User: A phenylalanine sits in a loop beside a strand of my target, a RusA family crossover junction endodeoxyribonuclease from Clostridia. What suits a nanobody at this site?

Target: MAKFKPSEPYKSGVRLITKWCFPRGKHQDGEYRTTKPDTDNLQKMLKDCMTALGFWSDDAFVASEICEKFWAEVSGIYIKVEML

Starting nanobody, numbered sequentially: QVQLQESGGGLVQAGGSLRLSCAASGGSSIFLTEAWFRQAPGKAREFAAGIATLTGKTDYEDSVKGRFTISRDNAKNTMYLQMNSLKPEDTAVYYCAAADEYFTGSPRPEGFYDYWGKGTQVTVSS

Structure prediction before any mutation:
């Protein structure tokens, strides 16, 4: 059985915070989007992309996720990565 | 704590080239947005070039477009600024800047960026 002694804190993981902002059309700016696409599909797609680009070796390091989707005047994806 | 450090500055004749590097040290960091700013003598610090690490999208201030190229090596966690066809007006202290946030490209206001290097001097002689 291998003895493990981790080097802290660089192995604590990350919190991934996203806001998916879709063009609002007739909806109010900042209104939550409650129609497809599903948040878990959006997050899987993003995490796969970030893993492929080398942001982390395995998306298992994403220990915390906060994902929201909105109708918005300015569309795009807001992303923040916090080291835990 | 994370620290940014620039390298590659120096003295070069007009028309010449320099390559600046920006590396992170002193801890773990994941930067989603990075930029180069520059401050000429007696002037405010201004945006020169930016890159969004997720998409690879770049943005350039008009006076450097076509002459400067920003790039990133994700494996080395290092950002570069290739500066070609240098002019005396490019003389400035060059700062790298980074943020752990992304939204629609690389924002130009310096208040967006939380991490800063100490700067490297670039002097272009005529």
């Amino acid at each position: 059985m291998a003895k493990f002694k981790p080097s802290e804190p660089y192995k604590s993981g990350v919190r991934l915070i996203t806001k998916w902002c879709f063009p609002r059309g007739k909806h109010q700016d900042g209104e939550y989007r409650t129609t497809k696409p599903d948040t878990d599909n959006l997050q899987k797609m993003l995490k796969d992309c970030m893993t492929a680009l080398g942001f982390w070796s395995d998306d298992a390091f994403v220990a915390s996720e906060i994902c929201e989707k909105f109708w918005a005047e300015v569309s795009g994806i807001y992303i923040k990565v916090e080291m835990l | 704590q994370v620290q940014l450090q620039e390298s590659g500055g120096g003295l070069v004749q007009a028309g010449g080239s320099l390559r600046l590097s920006c590396a992170a040290s002193g801890g773990s960091s994941i930067f989603l947005t990075e930029a180069w700013f520059r401050q000429a003598p007696g002037k405010a610090r201004e945006f020169a070039a930016g890159i969004a690490t997720l998409t690879g999208k770049t943005d350039y201030e008009d006076s450097v477009k076509g002459r400067f190229t920003i790039s990133r090596d994700n494996a080395k966690n290092t950002m570069y600024l290739q500066m070609n066809s240098l002019k005396p007006e490019d003389t400035a202290v060059y700062y790298c800047a980074a943020a752990d946030e992304y939204f629609t490209g690389s924002p130009r206001p310096e208040g967006f960026y939380d991490y800063w290097g100490k700067g490297t001097q670039v002097t272009v002689s005529s």

Model: That residue is the target's Phe55. The nanobody's CDR1 and CDR2 gather around it, while CDR3 runs along the target strand from Gly76 to Val81. All structures and outcomes here are computed, and none is measured. Edited residues are always the nanobody's, and the partners they touch are the target's.

User: The first round pairs Ile30Val in CDR1 with Tyr102Arg in CDR3. Ile30 touches Phe55, Trp56, Val81 and Met83; Tyr102 lies against Ile79 and shares a backbone hydrogen bond with it.

Model: Predicted binding is much weaker, with no reliable pose. A shorter side chain or a charge beside nonpolar Ile79 could be responsible. The start remains the working design.

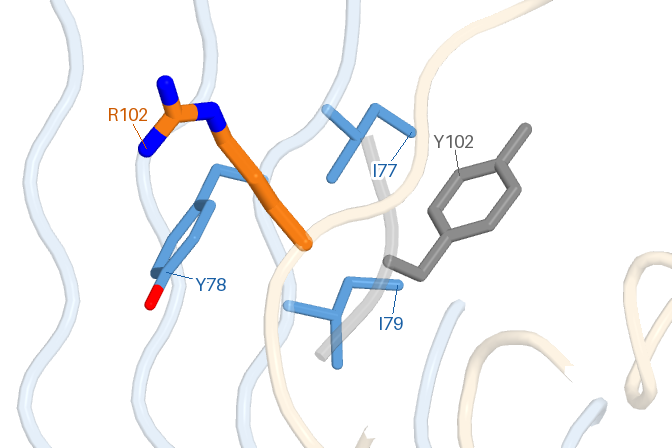
Tyr102Arg near target Ile77, Tyr78 and Ile79, with the old side chain gray, the new one orange and target residues blue. Throughout, dashed lines are the polar contacts of just the one model drawn; a bond that most other predictions lack is treated as absent in the text.

User: What about Glu101Val with Tyr102Phe? Glu101 hydrogen-bonds to Tyr78 and rests against it and Lys80.

Model: The pair is predicted to be very damaging, and its placement is uncertain. Valine cannot make glutamate's hydrogen bond, though tyrosine's lost hydroxyl may also matter.

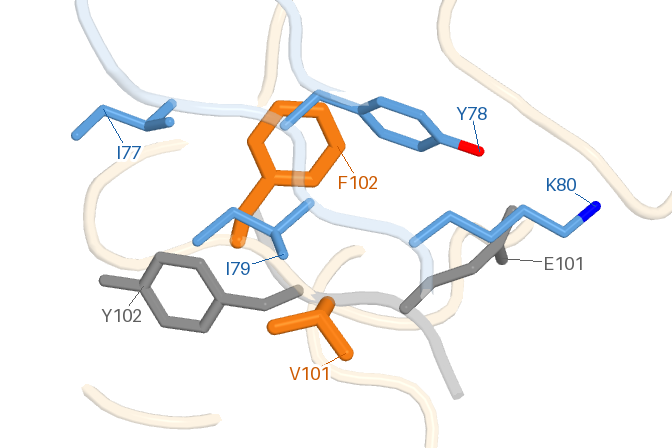
Glu101Val and Tyr102Phe near target Tyr78, Ile79 and Lys80.

User: And Ser28Arg alone? This CDR1 serine only grazes Tyr10 and Met83.

Model: It is predicted to be advantageous and joins the working design. Arginine meets Pro9, Tyr10 and Met83 and hydrogen-bonds to Tyr10. Its reach probably outweighs the contacts lost by Ile30, Leu54 and Asp100.

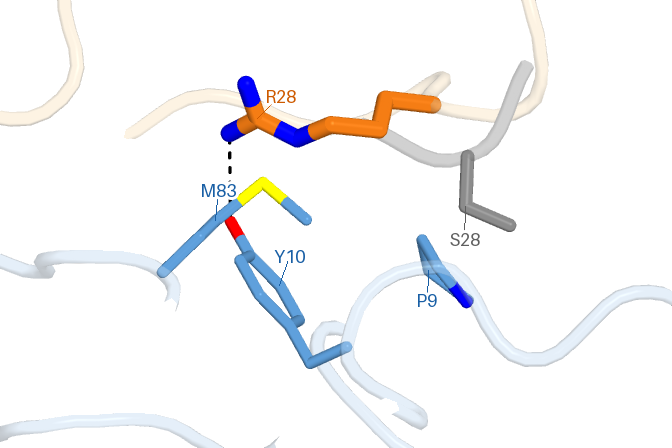
Ser28Arg near target Pro9, Tyr10 and Met83.

User: Next come Arg28Ile, Leu54Val, Tyr102Met and Thr104Leu. Leu54 in CDR2 brushes the patch around Met50 and Phe55, and Thr104 in CDR3 hydrogen-bonds to Ile77's backbone.

Model: Predicted binding is far weaker, without a dependable model of the complex. The side chains bonding to Tyr10 and Ile77 both disappear, but no single edit can be blamed.

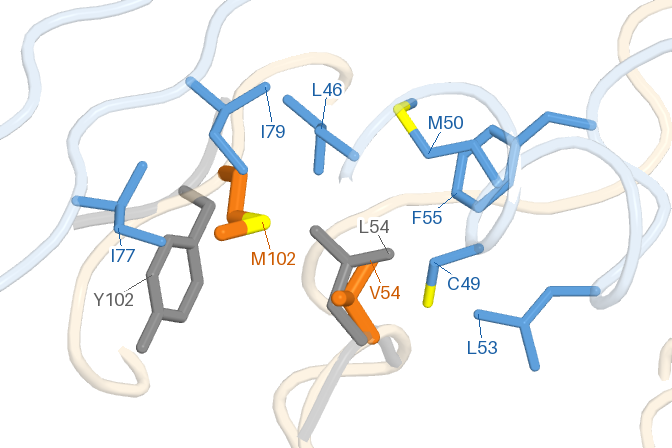
Tyr102Met and Leu54Val near target Met50, Phe55 and Ile79.

User: How do Ile30Glu and Asp100Asn fare? Ile30 now touches the target's Leu53, Gly54 and Phe55; Asp100 in CDR3 pairs with Val81, backbone to backbone.

Model: Together they are predicted to be severely damaging, leaving no trustworthy pose. Placing glutamate's charge on a nonpolar patch is the likelier cause.

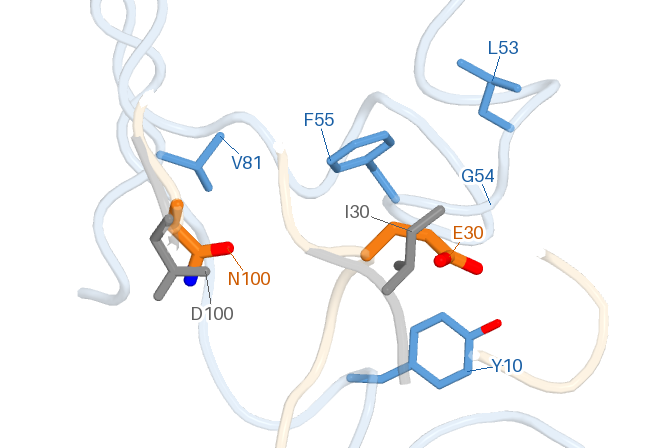
Ile30Glu and Asp100Asn near target Phe55 and Val81.

User: Consider Gly27Val, Phe31Lys, Asp100Met and Glu101His. In CDR1, Gly27 skims Ser7 and Phe31 skims Phe55.

Model: Much weaker binding is predicted, and the arrangement is unresolved. Glu101's interaction with Tyr78 may be lost again, or the CDR1 edits may reshape their loop.

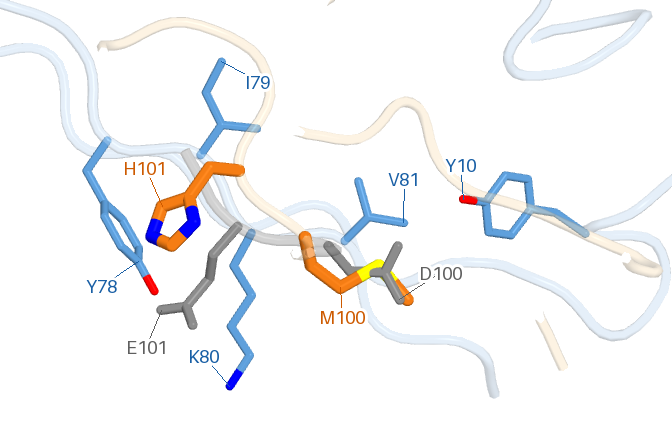
Glu101His and Asp100Met near target Tyr78, Lys80 and Val81.

User: What does Glu34Leu do? Glu34, in CDR1, has no lasting target contact.

Model: It is predicted to be damaging. Leucine finds no steady partner either; the pose shifts, bringing Ile30 onto Val81 and Phe103 onto Gly76. These contacts do not explain the decline.

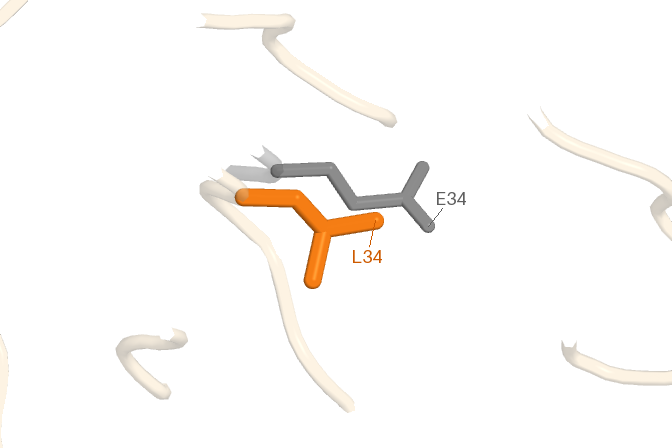
Glu34Leu, with no target residue close enough to draw.

User: Now take Gly27Gln, Ile30Val, Leu32Asn and Leu54Phe. Leu32 in CDR1 sits against Phe55 and Ile79.

Model: The set is predicted to be highly damaging and yields no convincing pose. Polar asparagine seems a poor match for those two hydrophobic partners, although the other edits could contribute.

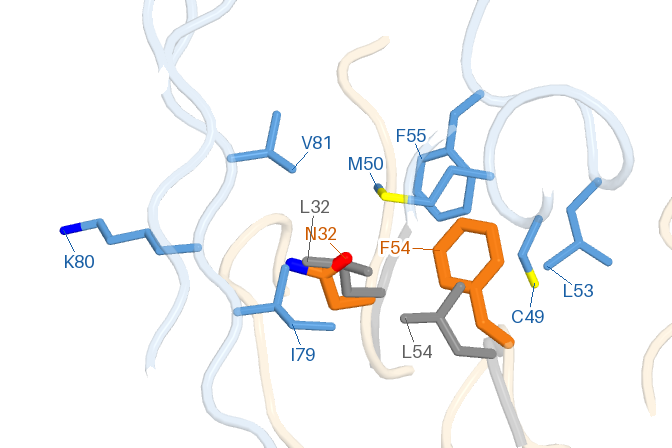
Leu54Phe and Leu32Asn near target Met50, Phe55 and Ile79.

User: And Asp100Gly with Phe103Thr? Phe103 in CDR3 leans on Tyr78.

Model: Predicted binding becomes far weaker, with no clear placement. Threonine gives up the aromatic surface, and glycine may loosen the backbone that pairs with Val81.

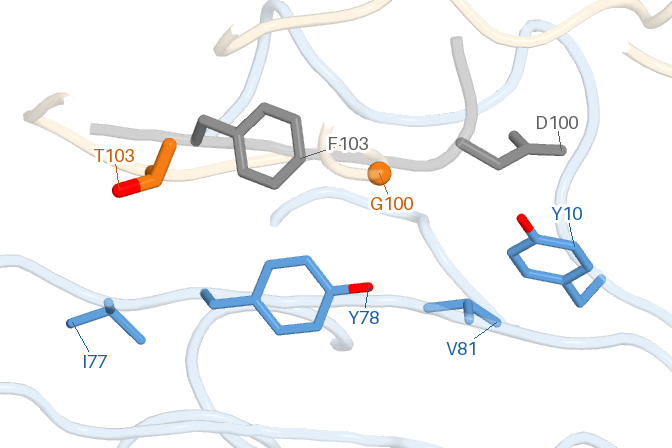
Phe103Thr and Asp100Gly near target Tyr78 and Val81.

User: What happens with Arg28Asp and Thr53Leu? Arg28 still meets Pro9, Tyr10 and Met83, while Thr53 in CDR2 touches Phe55.

Model: Binding is predicted to be weaker. Asp28 only brushes Pro9 and Met83, and the nanobody's Leu53 meets Phe4 instead of Phe55. Losing arginine's reach plausibly costs more than is gained from new contacts by Ile30 and Asn74.

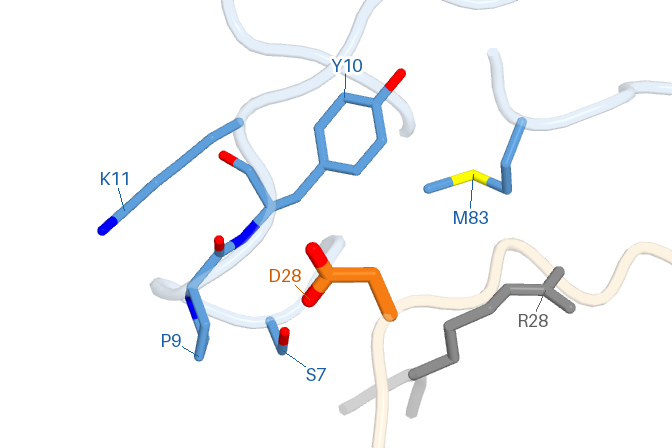
Arg28Asp near target Pro9, Tyr10 and Met83.

User: How about Leu54Ile and Phe103Trp? Leu54 makes only glancing contacts, and Phe103 rests on Tyr78.

Model: Predicted binding is stronger, so both enter the working design. Ile54 settles against the target's helical Met50 and Leu53. Trp103 spans Gly76, Ile77 and Tyr78, while Thr104 gains contact with Gly76 and a backbone bond to Ile77. The branched side chain and the broader ring may each improve the fit.

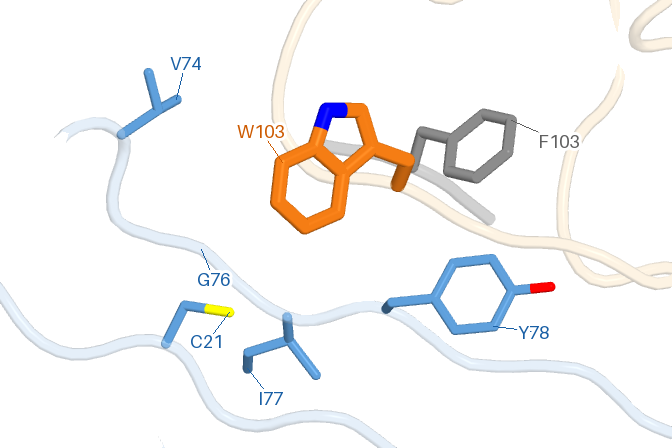
Phe103Trp near target Gly76, Ile77 and Tyr78.

User: Then there are Leu32Asp, Thr53Asn, Ile54Leu and Asp100Asn. Leu32 now touches Phe55, Ile79 and Val81.

Model: This combination is predicted to be very damaging, and no pose is credible. Aspartate among three hydrophobic partners is a natural suspect, though it is not isolated.

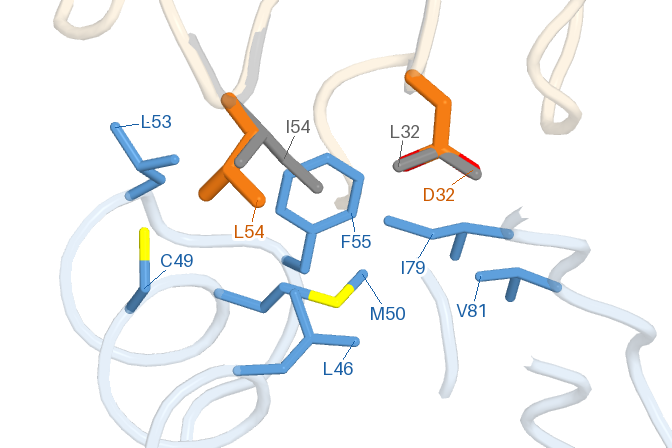
Ile54Leu and Leu32Asp near target Met50, Phe55 and Ile79.

User: What if Glu34Leu accompanies Thr104Ser? Glu34 still lacks a partner; Thr104 touches Gly76 and bonds to Ile77's backbone through both backbone and side chain.

Model: The pair is predicted to be tolerated, with essentially no change, and is not kept. Ser104 loses the Gly76 contact but retains both bonds, suggesting its hydroxyl suffices. The pose shifts, Leu34 meets Phe4, and other CDR1 contacts are traded.

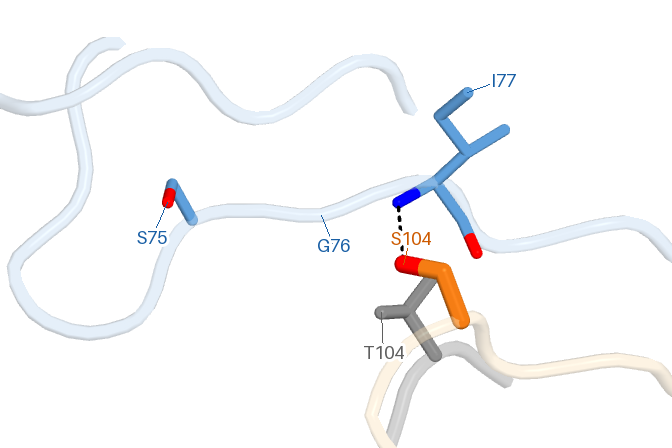
Thr104Ser near target Ser75, Gly76 and Ile77.

User: Suppose Thr53Leu, Asp100Asn, Thr104Ser and Ser106Gly come together. The first three positions touch Phe55, Val81 and Ile77 respectively; Ser106 in CDR3 has no steady contact.

Model: They are predicted to be advantageous, and the working design takes all four. Those three partners are retained, and Gly106 has none. Ile30 moves from the target's Leu53 and Gly54 to Val81 and Met83, Leu32 gains Lys80, and Arg28 leaves Pro9. Leucine may suit Phe55's ring better, but credit belongs to the set.

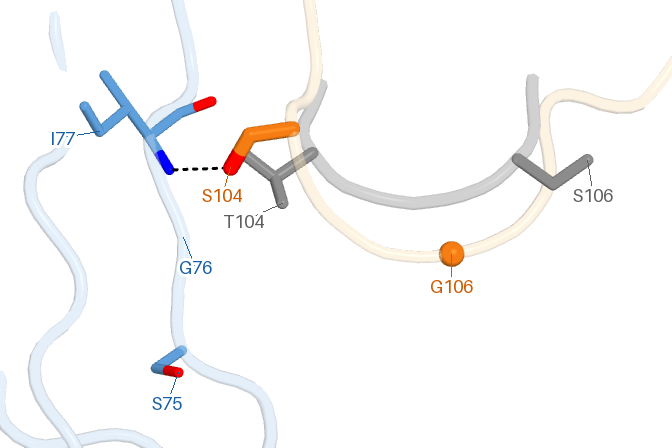
Thr104Ser and Ser106Gly near target Ser75, Gly76 and Ile77.

User: What of Ser29Asp, Leu53Arg, Tyr102Gln and Trp103Ile? Ser29 in CDR1 grazes Met83, Leu53 touches Phe55, and the two aromatics cover Gly76 through Ile79.

Model: Far weaker binding is predicted. Asp29 and Arg53 keep the same partners, but Gln102 retains only its backbone bond, Ile103 touches only Tyr78, and Ser104 loses its backbone pairing. Removing both rings probably weakens the hold on the strand, despite an extra Asn100 bond to Val81.

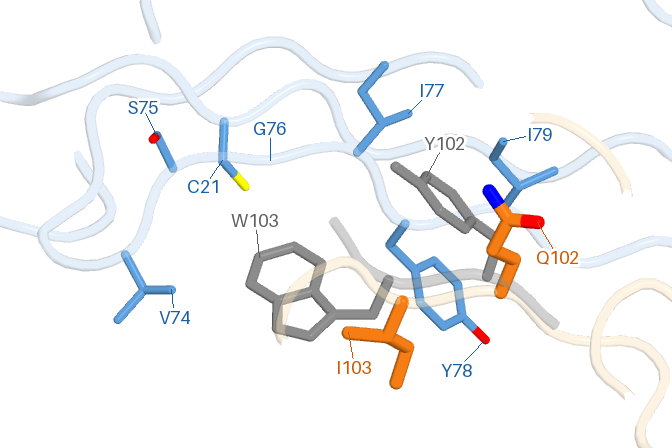
Trp103Ile and Tyr102Gln near target Gly76, Ile77, Tyr78 and Ile79.

User: And Leu53Phe with Ser104Ile? Leu53 rests on Phe55, and Ser104 bonds to Ile77.

Model: These are predicted to be strongly damaging. Phe53 still meets Phe55. Ile104 keeps the backbone bond and touches Ile77 and Ile79, but has no hydroxyl to bond with. Tyr102 loses its packing against Ile79 and Leu32 leaves Lys80, so the added bulk may displace useful contacts.

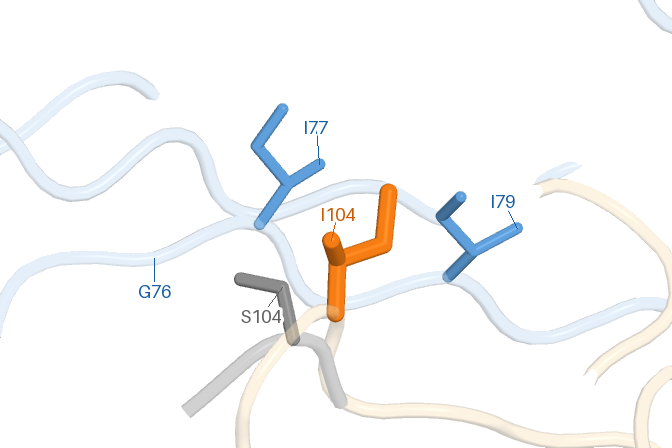
Ser104Ile near target Gly76, Ile77 and Ile79.

User: How does Ile30Leu compare? Ile30 touches Phe55, Val81 and Met83.

Model: It is predicted to be tolerated, leaving binding about level, so Ile30 stays. Leucine keeps Val81 and Met83 and exchanges Phe55 for Pro9 and Trp56, while Leu32 loses Lys80. Either hydrophobic shape appears to fit.

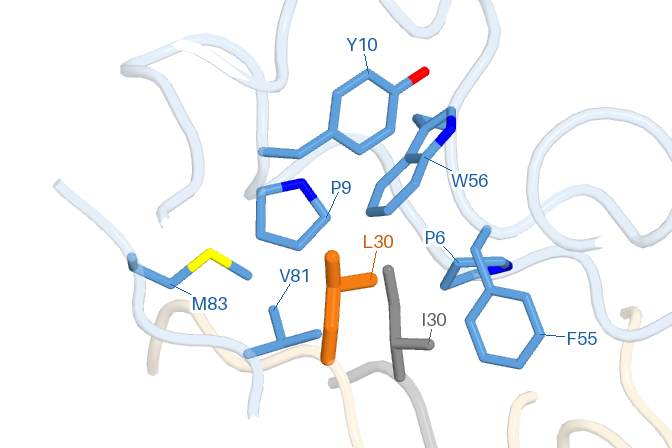
Ile30Leu near target Pro9, Phe55, Trp56, Val81 and Met83.

User: What about Leu53Pro and Asn100Glu? Leu53 touches Phe55, and Asn100 pairs with Val81's backbone.

Model: Predicted binding is weaker. Both contacts survive, but Ile54 loses contact with Ile79. Proline may constrain CDR2 unfavorably, though glutamate's share is unknown.

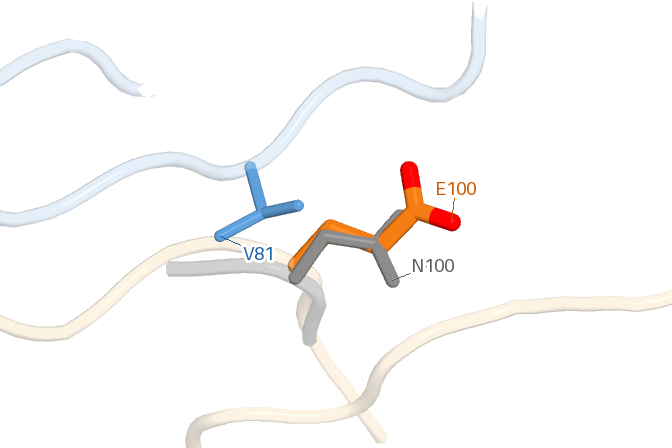
Asn100Glu near target Val81.

User: Which design is best overall, and what does this target want?

Model: The best carries Ser28Arg, Thr53Leu, Leu54Ile, Asp100Asn, Phe103Trp, Thr104Ser and Ser106Gly. Its predicted binding is much stronger than the start's, and its interface is modelled with confidence.

Final nanobody: QVQLQESGGGLVQAGGSLRLSCAASGGRSIFLTEAWFRQAPGKAREFAAGIALITGKTDYEDSVKGRFTISRDNAKNTMYLQMNSLKPEDTAVYYCAAANEYWSGGPRPEGFYDYWGKGTQVTVSS

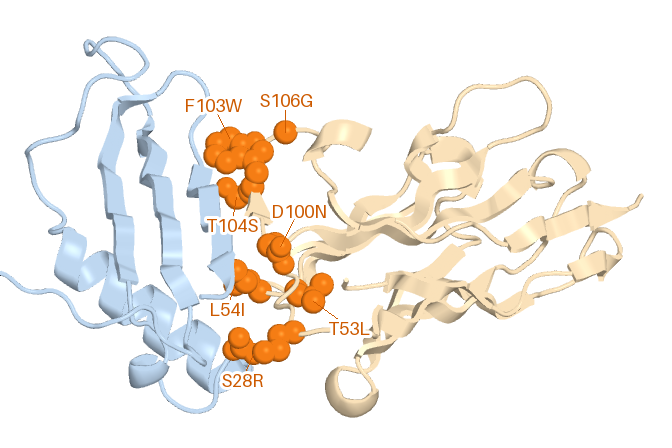
The final complex, with the target pale blue, the nanobody pale orange and side chains that differ from the start as orange spheres.

The predictions favor hydrophobic nanobody side chains around the target's Phe55, Met50, Ile79 and Val81: isoleucine or leucine at 30, leucine at 32 and 53, and isoleucine at 54. They also favor arginine at 28, the one gain traced to a single edit, which ends up against the target's Met83.

Along the target's strand, they favor backbone pairing from nanobody positions 100, 102 and 104 to Val81, Ile79 and Ile77. The preferred side chains are asparagine or aspartate at 100, glutamate at 101 facing Tyr78 and Lys80, tyrosine at 102, tryptophan at 103, and serine or threonine at 104.

The predictions argue against charged or polar residues at 30 and 32, replacing Glu101 or Tyr102, shrinking 103, and bulky hydrophobic residues at 104. These cautions come from combined edits, so each is an inference.